The target is the N-terminal domain-containing NifU protein of the NIF iron-sulfur cluster assembly system, from Gammaproteobacteria: MEYWEQKPRFEIKEDGTIVSRMGTQTNCGGIASIRVRLARTTGTGITFCATQKPDWEGGKFGALVPGSAMPSSMREAVFEGAQAAYQRLGLNEGFLFELIEALVHPSDARDSKFRLAGEQAFTRWIEQQA

The starting binder is an antibody Fv: VH: EVQLVESGGGLIQPGGSLRLSCAASGLTVSESHMSWVRQAPGKGLEWVSVILHSGIIYYADSVKGRFTISRDNSKNTLYLQMNSLRAEDTAVYYCARYYRKDVSWGQGTLVTVSS VL: DIQMTQSPSSLSASVGDRVTITCQASQDIQYDLNWYQQKPGKAPKLLIYDASYLHTGVPSRFSGSGSGTDFTFTISSLQPEDIATYYCQQLYGNPLTFGQGTRLEIK

Modelled complex:
């Protein structure tokens, strides 16, 4: 709880990855936290992928899991959020959106928060590129 | 089927005490954020207190020091101990459960504080 | 504390009208806003969560939008059964404050 309350909503890490968080100290509105990598590519549209671990042994809810181990509805929600941001911003460029990992809280995780987290990640990253 | 049933309301004199209960079924109280919300007659909704699933508790300033929220996980029940009651505490008290995208409400129990 | 200012406090409209209600937060609450409908003598009912997502079973004429401090709730075509009081609630920080409510009546 407490460490969650002190973390920024959007953060570019030293390795260039991006953390996007939805939710606050109350958790009553639900929470999502994702780490992604974004890059410009050729062409148009967003190419989505999720990081896999070859020797993945299964995750514990309430801990960080690789993007490929998220419940599929939550992973799809992240991608839908980023896609919605792309369309809303009227973009016609190519991008890569890699979902590296997420915090999937056992009771507070919510598809709609993951959708918003994906939307925020893409929107805020685009704003940083201007 | 999720159900929240409040009880313990009634008529009490100023300065008195009451304990409200919210019995839950179809859900586990300890896995949810559980809240009390009140509504004075003819007035709007006022948040009173919450106990997060973690056990962290918050109160509205108007009730701090007088009201205590608690839960008994073995009975799957939420409580509100109300002490030093005042006329302005007169309201229907709702139990509310916050879980994922849902907010579930009980039917409410009326507390009337009148001399 | 985060103050939620809801407007208008009451409103009358005809069946078929587009109805708009606003909530303004005293600080940035991101998307952490619910809209509720409450009919007389009943508990509130969740209509919209996370500012814009319809709760299960809520008719599509209801919608919400906004983020940060300014939020809008819309009924695209008012129906007789929509007579109620509507509340916003922020879920960003404690206390989990409600707007004052908007009483909606049919002309």
């Amino acid at each position: 709880m407490e460490y969650w309350e002190q973390k920024p909503r959007f953060e570019i890490k030293e390795d260039g990855t991006i953390v996007s968080r939805m939710g606050t100290q109350t958790n009553c509105g639900g929470i999502a936290s994702i780490r992604v990598r974004l890059a410009r590519t050729t062409g148009t549209g967003i190419t989505f992928c999720a990081t896999q671990k070859p020797d993945w042994e299964g995750g514990k809810f309430g801990a960080l899991v690789p993007g490929s181990a998220m419940p599929s509805s939550m992973r799809e929600a992240v991608f839908e959020g980023a896609q919605a941001a792309y369309q809303r911003l009227g973009l016609n460029e190519g991008f890569l959106f890699e979902l590296i990992e997420a915090l999937v809280h056992p009771s507070d995780a919510r598809d709609s928060k993951f959708r918003l987290a994906g939307e925020q990640a893409f929107t805020r990253w685009i704003e940083q590129q201007a | 089927e999720v159900q929240l049933v409040e009880s313990g309301g009634g008529l009490i004199q100023p300065g008195g005490s009451l304990r409200l209960s919210c019995a839950a079924s179809g859900l586990t109280v300890s896995e949810s954020h559980m809240s009390w919300v009140r509504q004075a007659p003819g007035k709007g909704l006022e948040w009173v207190s919450v106990i997060l699933h973690s056990g962290i508790i918050y109160y509205a300033d108007s009730v701090k020091g007088r009201f205590t929220i608690s839960r008994d996980n073995s009975k799957n029940t939420l409580y509100l101990q109300m002490n030093s009651l005042r006329a302005e505490d007169t309201a229907v008290y709702y139990c509310a459960r916050y879980y994922r995208k849902d907010v579930s409400w009980g039917q409410g129990t009326l507390v009337t504080v009148s001399s | 504390d985060i103050q939620m200012t809801q407007s208008p406090s009451s409103l009358s409209a005809s069946v078929g009208d587009r109805v708009t209600i606003t909530c303004q937060a005293s600080q940035d609450i991101q998307y952490d806003l619910n809209w509720y409908q409450q009919k007389p003598g009943k508990a509130p009912k969740l209509l919209i969560y996370d500012a814009s997502y319809l709760h299960t079973g809520v008719p599509s004429r209801f919608s919400g939008s906004g983020s940060g401090t300014d939020f809008t709730f819309t009924i695209s075509s008012l129906q007789p059964e929509d007579i109620a009081t509507y509340y916003c609630q922020q879920l960003y920080g404690n206390p989990l404050t409600f707007g004052q409510g908007t009483r909606l009546e049919i002309k």

The site centers on two stretches of the target. M22 to G29 runs from a strand into a loop of small and polar side chains. H105 to L116 runs from a loop into a helix and carries the positive charges of R110, K113 and R115. Target R9 and M74 also lie at the site.

Antibody residues are labeled heavy or light, and all others belong to the target. Numbering is sequential along each chain. Every structure here is a computer model, and every effect on binding is predicted from such models rather than measured. Each variant is built on the current lead, initially the starting antibody, and compared with it.

## Variant 1

Heavy V50N with heavy Y99P is predicted to impair binding severely. Heavy V50 has no steady target contact, whereas heavy Y99, in CDR-H3, rests against target S107. Proline removes that ring and may distort the loop, but the variant cannot be placed reliably on the target, so the cause is uncertain.

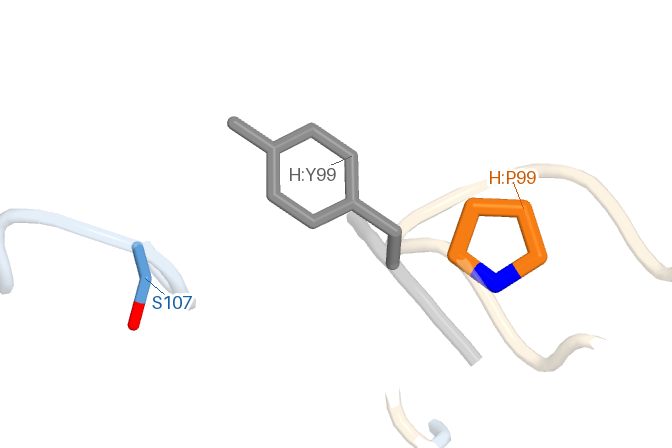
Heavy Y99P beside target S107, with the old side chain in gray, the new one in orange and the target in blue. Throughout, dashed lines are the polar contacts of just the one model drawn; some don't hold up in repeat predictions, and the text doesn't count them.

## Variant 2

Together, heavy Y98V, heavy K101E and light L96Y are expected to reduce affinity. In the current lead, heavy Y98 and light L96 both meet target C28, and heavy K101 lies against R110. No dependable complex emerges. Resizing the side chains around C28 may spoil their fit, though the charge reversal could also matter.

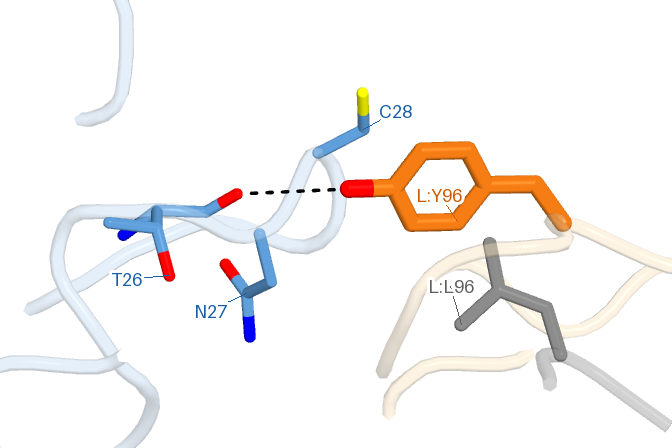
Light L96Y with target T26, N27 and C28.

## Variant 3

Light D50Y and L91G are expected to reduce affinity sharply. Light D50, in CDR-L2, forms a salt bridge with target R110 and a hydrogen bond with S112, while light L91, in CDR-L3, covers C28. The new binding geometry is unresolved, but tyrosine cannot supply the charge, nor glycine the nonpolar surface.

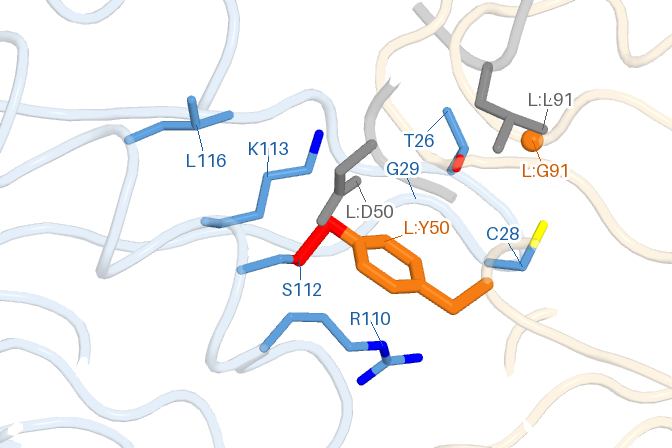
Light L91G and D50Y amid target residues including C28, R110 and S112.

## Variant 4

The pairing of heavy L52R and light N94L is predicted to impair binding. Heavy L52, in CDR-H2, simply leans on target T26. Arginine adds salt bridges to E2 and D108 and hydrogen bonds to the backbone of Q25 and N27, and the new light leucine settles against T26. These richer contacts do not explain the result, although stripping water from arginine may cost more than they repay.

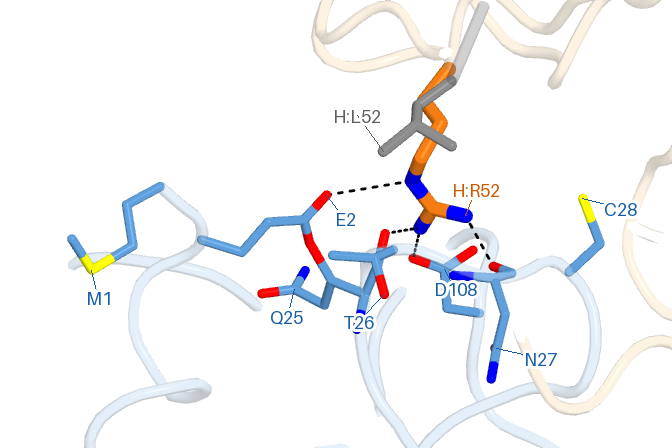
Heavy L52R with target E2, Q25, T26, N27 and D108.

## Variant 5

With light Y31T, D32L and N94L, a large reduction in affinity is expected. The first two mutations, in CDR-L1, remove a ring lying on target L116 and a carboxylate paired with K113. Light N94 only grazes Q25 and T26. The CDR-L1 losses are plausible causes, but there is no trustworthy new complex to inspect.

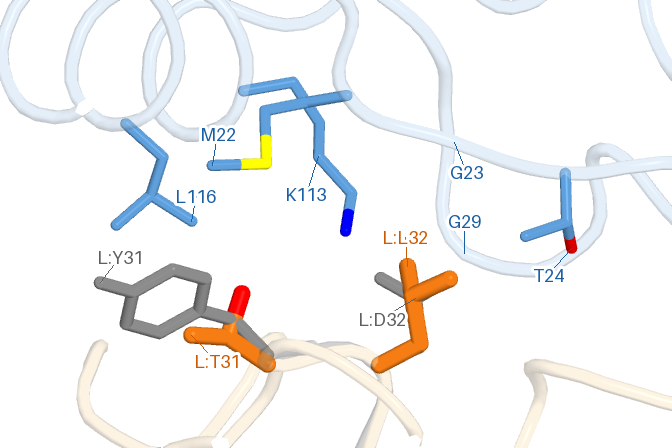
Light D32L and Y31T, superimposed on the earlier design's pose, near target K113 and L116.

## Variant 6

Light Q30Y plus light D50W is predicted to impair binding greatly. Light Q30 merely brushes target M22 and T24, so the lost salt bridge from light D50 to R110 is the likelier cause. A bulky, neutral indole seems ill suited to this charged patch, though the variant's placement is uncertain.

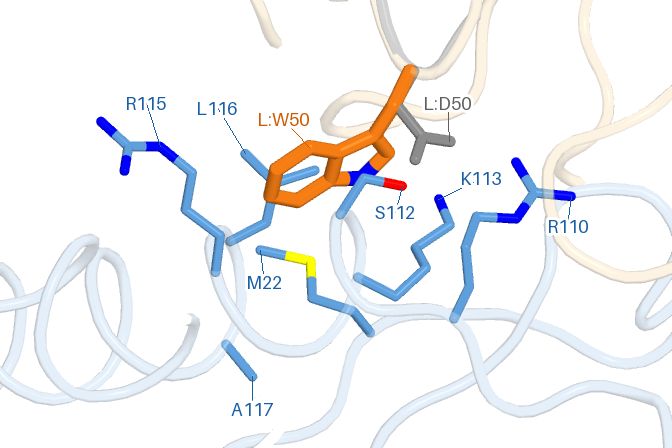
Light D50W, overlaid on the earlier design's pose, near target R110, S112 and K113.

## Variant 7

Heavy S54N and light Y53F are expected to enhance affinity, and this variant becomes the current lead. Without its hydroxyl, light residue 53 in CDR-L2 trades a hydrogen bond to target R115 for packing against S112 and R115. An exposed hydrogen bond competes with water, so the trade may be favorable.

Heavy residue 54 makes no lasting contact in either form, yet its surroundings shift: heavy H53 loses hydrogen bonds to target S107 and D108, and the heavy E31 backbone gains one to S107. Either mutation could be responsible for the gain.

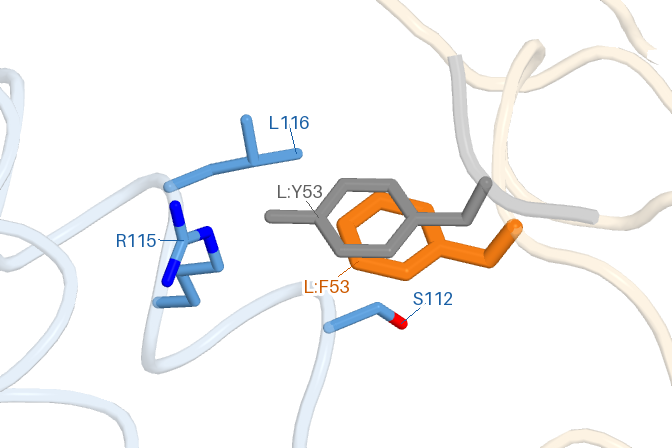
Light Y53F with target S112, R115 and L116.

## Variant 8

Combining heavy E31L with light D32M is predicted to impair binding. Heavy residue 31 keeps its hydrogen bond to target S107, which needs only its backbone. Light M32 reaches G23 and G29 but gives up the salt bridge to K113, suggesting that nonpolar contact is a poor substitute for charge here.

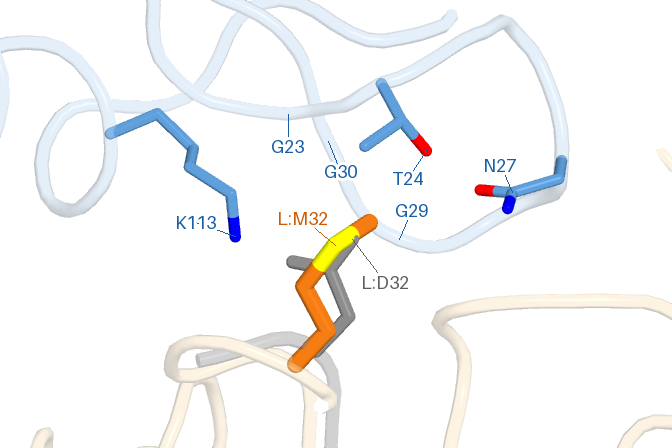
Light D32M with target G23, G29 and K113.

## Variant 9

Light Q30E and G93S are predicted to improve binding, and both are carried forward. Light Q30 now lies against target R9 and hydrogen-bonds to the G23 backbone. Glutamate, of similar reach, replaces those contacts with a salt bridge to R9. Light S93 has no steady partner, so the charge pair is the more plausible explanation, though it is not tested alone.

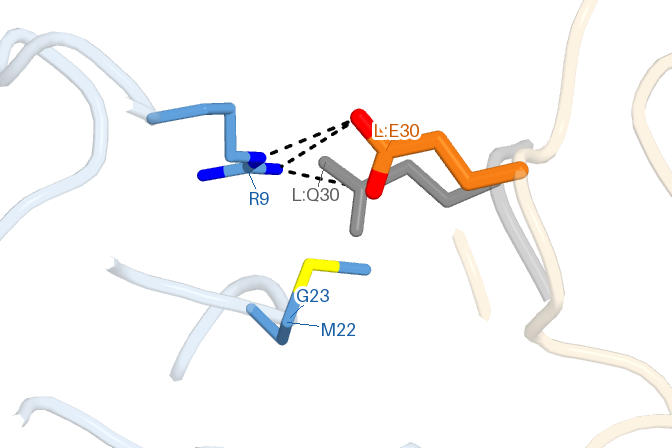
Light Q30E with target R9, M22 and G23.

## Variant 10

The reversions heavy N54S and light F53Y are expected to reduce affinity. Hydrogen bonds return from light Y53 to target R115 and from heavy H53 to D108. However, the phenylalanine's packing disappears, as does that of heavy K101 and light Y49 against R110. The restored bonds apparently fail to compensate.

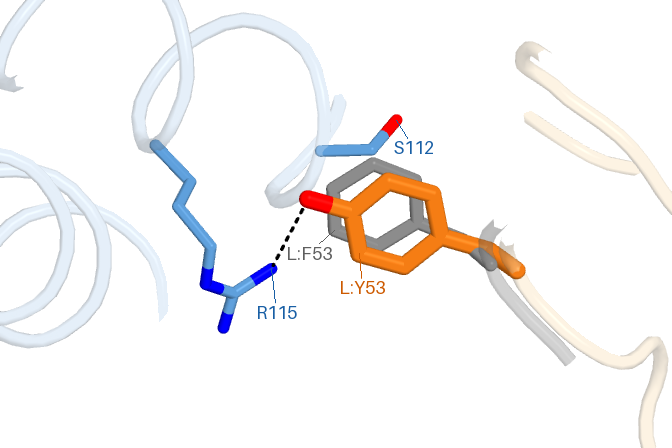
Light F53Y with target S112 and R115.

## Variant 11

For heavy L52Q with heavy Y99S, the prediction is severely impaired binding. Heavy L52 only skims target T26 and C28 in the current lead, while heavy Y99 still covers S107. Serine is probably too small to replace the ring, but no reliable arrangement is found to support this.

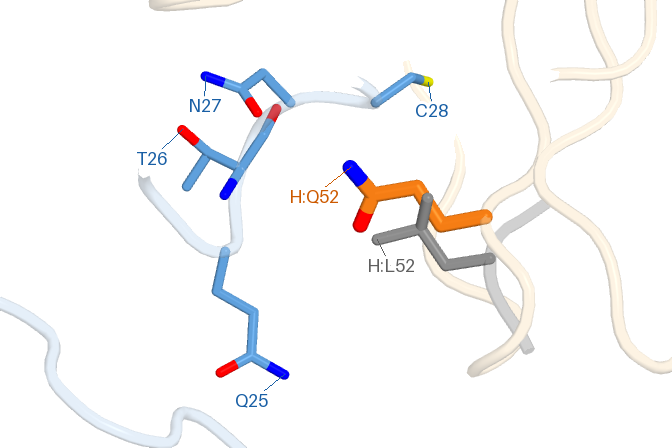
Heavy L52Q beside target Q25 through C28.

## Variant 12

Heavy I56Y and light F53Y are predicted to impair binding. Heavy residue 56 hardly reaches target M1 before or after. Light Y53 keeps contact with S112 but again hydrogen-bonds to R115 instead of packing against it, and light Y31 leaves M22. This recurrence with a different companion mutation strengthens the case for phenylalanine.

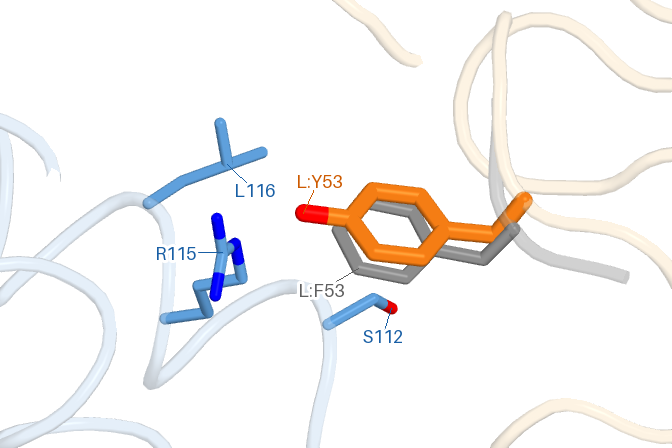
Light F53Y beside target S112, R115 and L116.

## Variant 13

Heavy R100G together with light L96P is expected to reduce affinity. In CDR-H3, glycine preserves the backbone hydrogen bonds to target S107 and R110, but loses arginine's bond to the P106 backbone and its packing on S107 and A109. In CDR-L3, proline abandons C28. Side-chain contact thus thins on both stretches of the site, and either loss may matter.

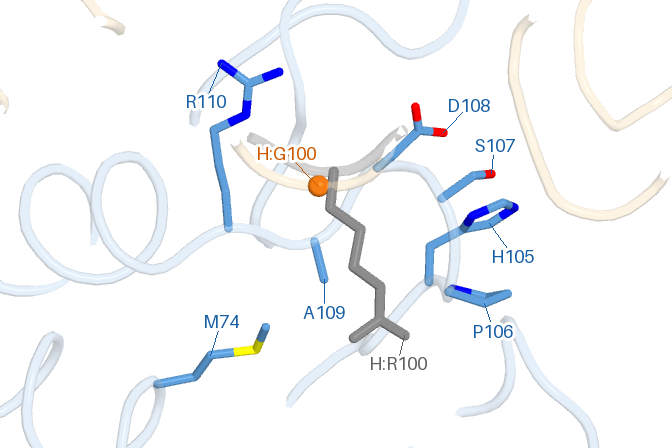
Heavy R100G with target P106, S107, A109 and R110.

## Variant 14

Light D50G and L96W are expected to reduce affinity steeply. In the current lead, light D50 bridges to both target R110 and K113, which glycine cannot do. Tryptophan may also crowd C28 where leucine fits. Both ideas remain tentative because the variant has no well-defined binding mode.

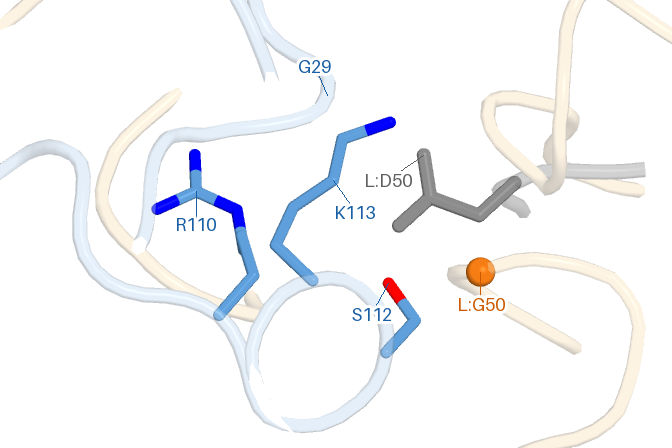
Light D50G with target R110, S112 and K113.

## Variant 15

Heavy Y99I with light L91Q is predicted to impair binding strongly. A branched side chain replaces the ring on target S107, and a polar amide replaces the leucine on C28 and G29. No convincing complex results, perhaps because one surface loses its shape match and the other its nonpolar cover.

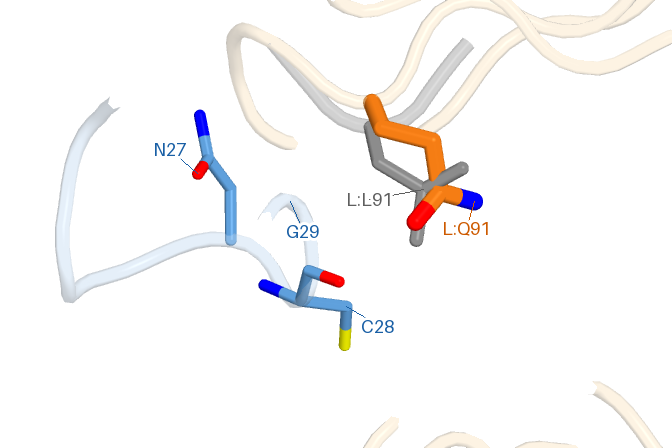
Light L91Q with target N27, C28 and G29.

## Variant 16

Heavy V29F, I57T and Y58H are expected to enhance affinity, and all three enter the current lead. None of these CDR-H1 and CDR-H2 positions steadily touches the target, before or after. Nearby, heavy L52 gains contact with target N27 while heavy H53 loses it with S107. The loops may be adjusting indirectly, but the contacts offer no clear explanation.

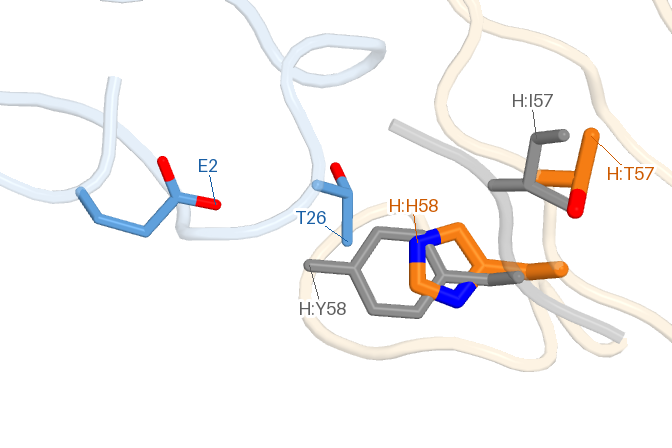
Heavy Y58H and I57T with target E2 and T26.

## Variant 17

Heavy Y98R, heavy Y99F and light E30D together are predicted to impair binding. Heavy F99 still meets target S107, and light D30 retains the salt bridge to R9. Heavy R98, however, only grazes N27 and C28, where tyrosine sat against C28. Heavy H33 also slips from N27, and light L96 from T26. This loosening points to the arginine without isolating it.

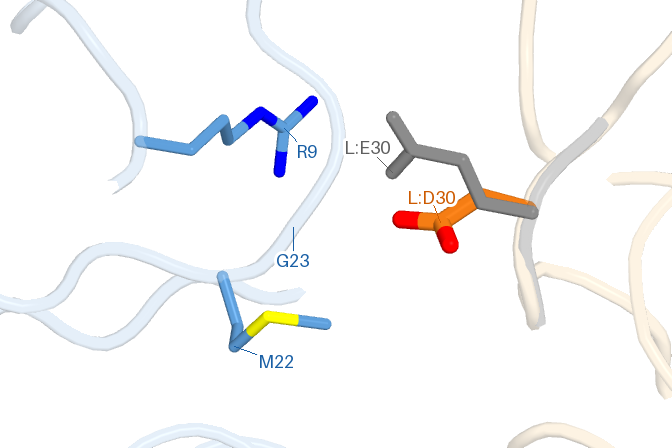
Light E30D with target R9, M22 and G23.

## The resulting design

Variant 16 is the best overall and is predicted to bind far better than the starting antibody. It carries heavy V29F, S54N, I57T and Y58H, with light Q30E, Y53F and G93S, and its interface is modeled with confidence.

Its sequence is: VH: EVQLVESGGGLIQPGGSLRLSCAASGLTFSESHMSWVRQAPGKGLEWVSVILHNGITHYADSVKGRFTISRDNSKNTLYLQMNSLRAEDTAVYYCARYYRKDVSWGQGTLVTVSS VL: DIQMTQSPSSLSASVGDRVTITCQASQDIEYDLNWYQQKPGKAPKLLIYDASFLHTGVPSRFSGSGSGTDFTFTISSLQPEDIATYYCQQLYSNPLTFGQGTRLEIK

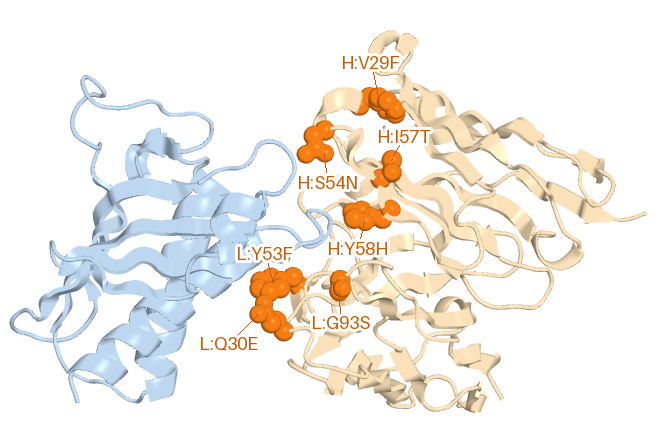
The whole final complex, with the target in pale blue, the antibody in pale orange and side chains that differ from the start as orange spheres.

Because the mutations come in groups, preferences at single positions are inferences. The predictions favor acidic side chains facing the target's positive charges: light D50 at R110 and K113, light D32 at K113, and light E30 at R9. Beside them, they favor the plain ring of light F53 against S112 and R115.

Around target C28, they favor the close, largely nonpolar fit of heavy Y98, light L91 and light L96, joined by heavy H33, which is never varied. At the target's S107 loop, they favor an aromatic ring at heavy 99 and the long, hydrogen-bonding side chain of heavy R100.

The changes to avoid, on these predictions, are neutralizing light D50 or D32, removing the ring at heavy 99, and making the side chains around target C28 much smaller, bulkier or more polar. Additional hydrogen bonds and salt bridges do not by themselves ensure better predicted binding.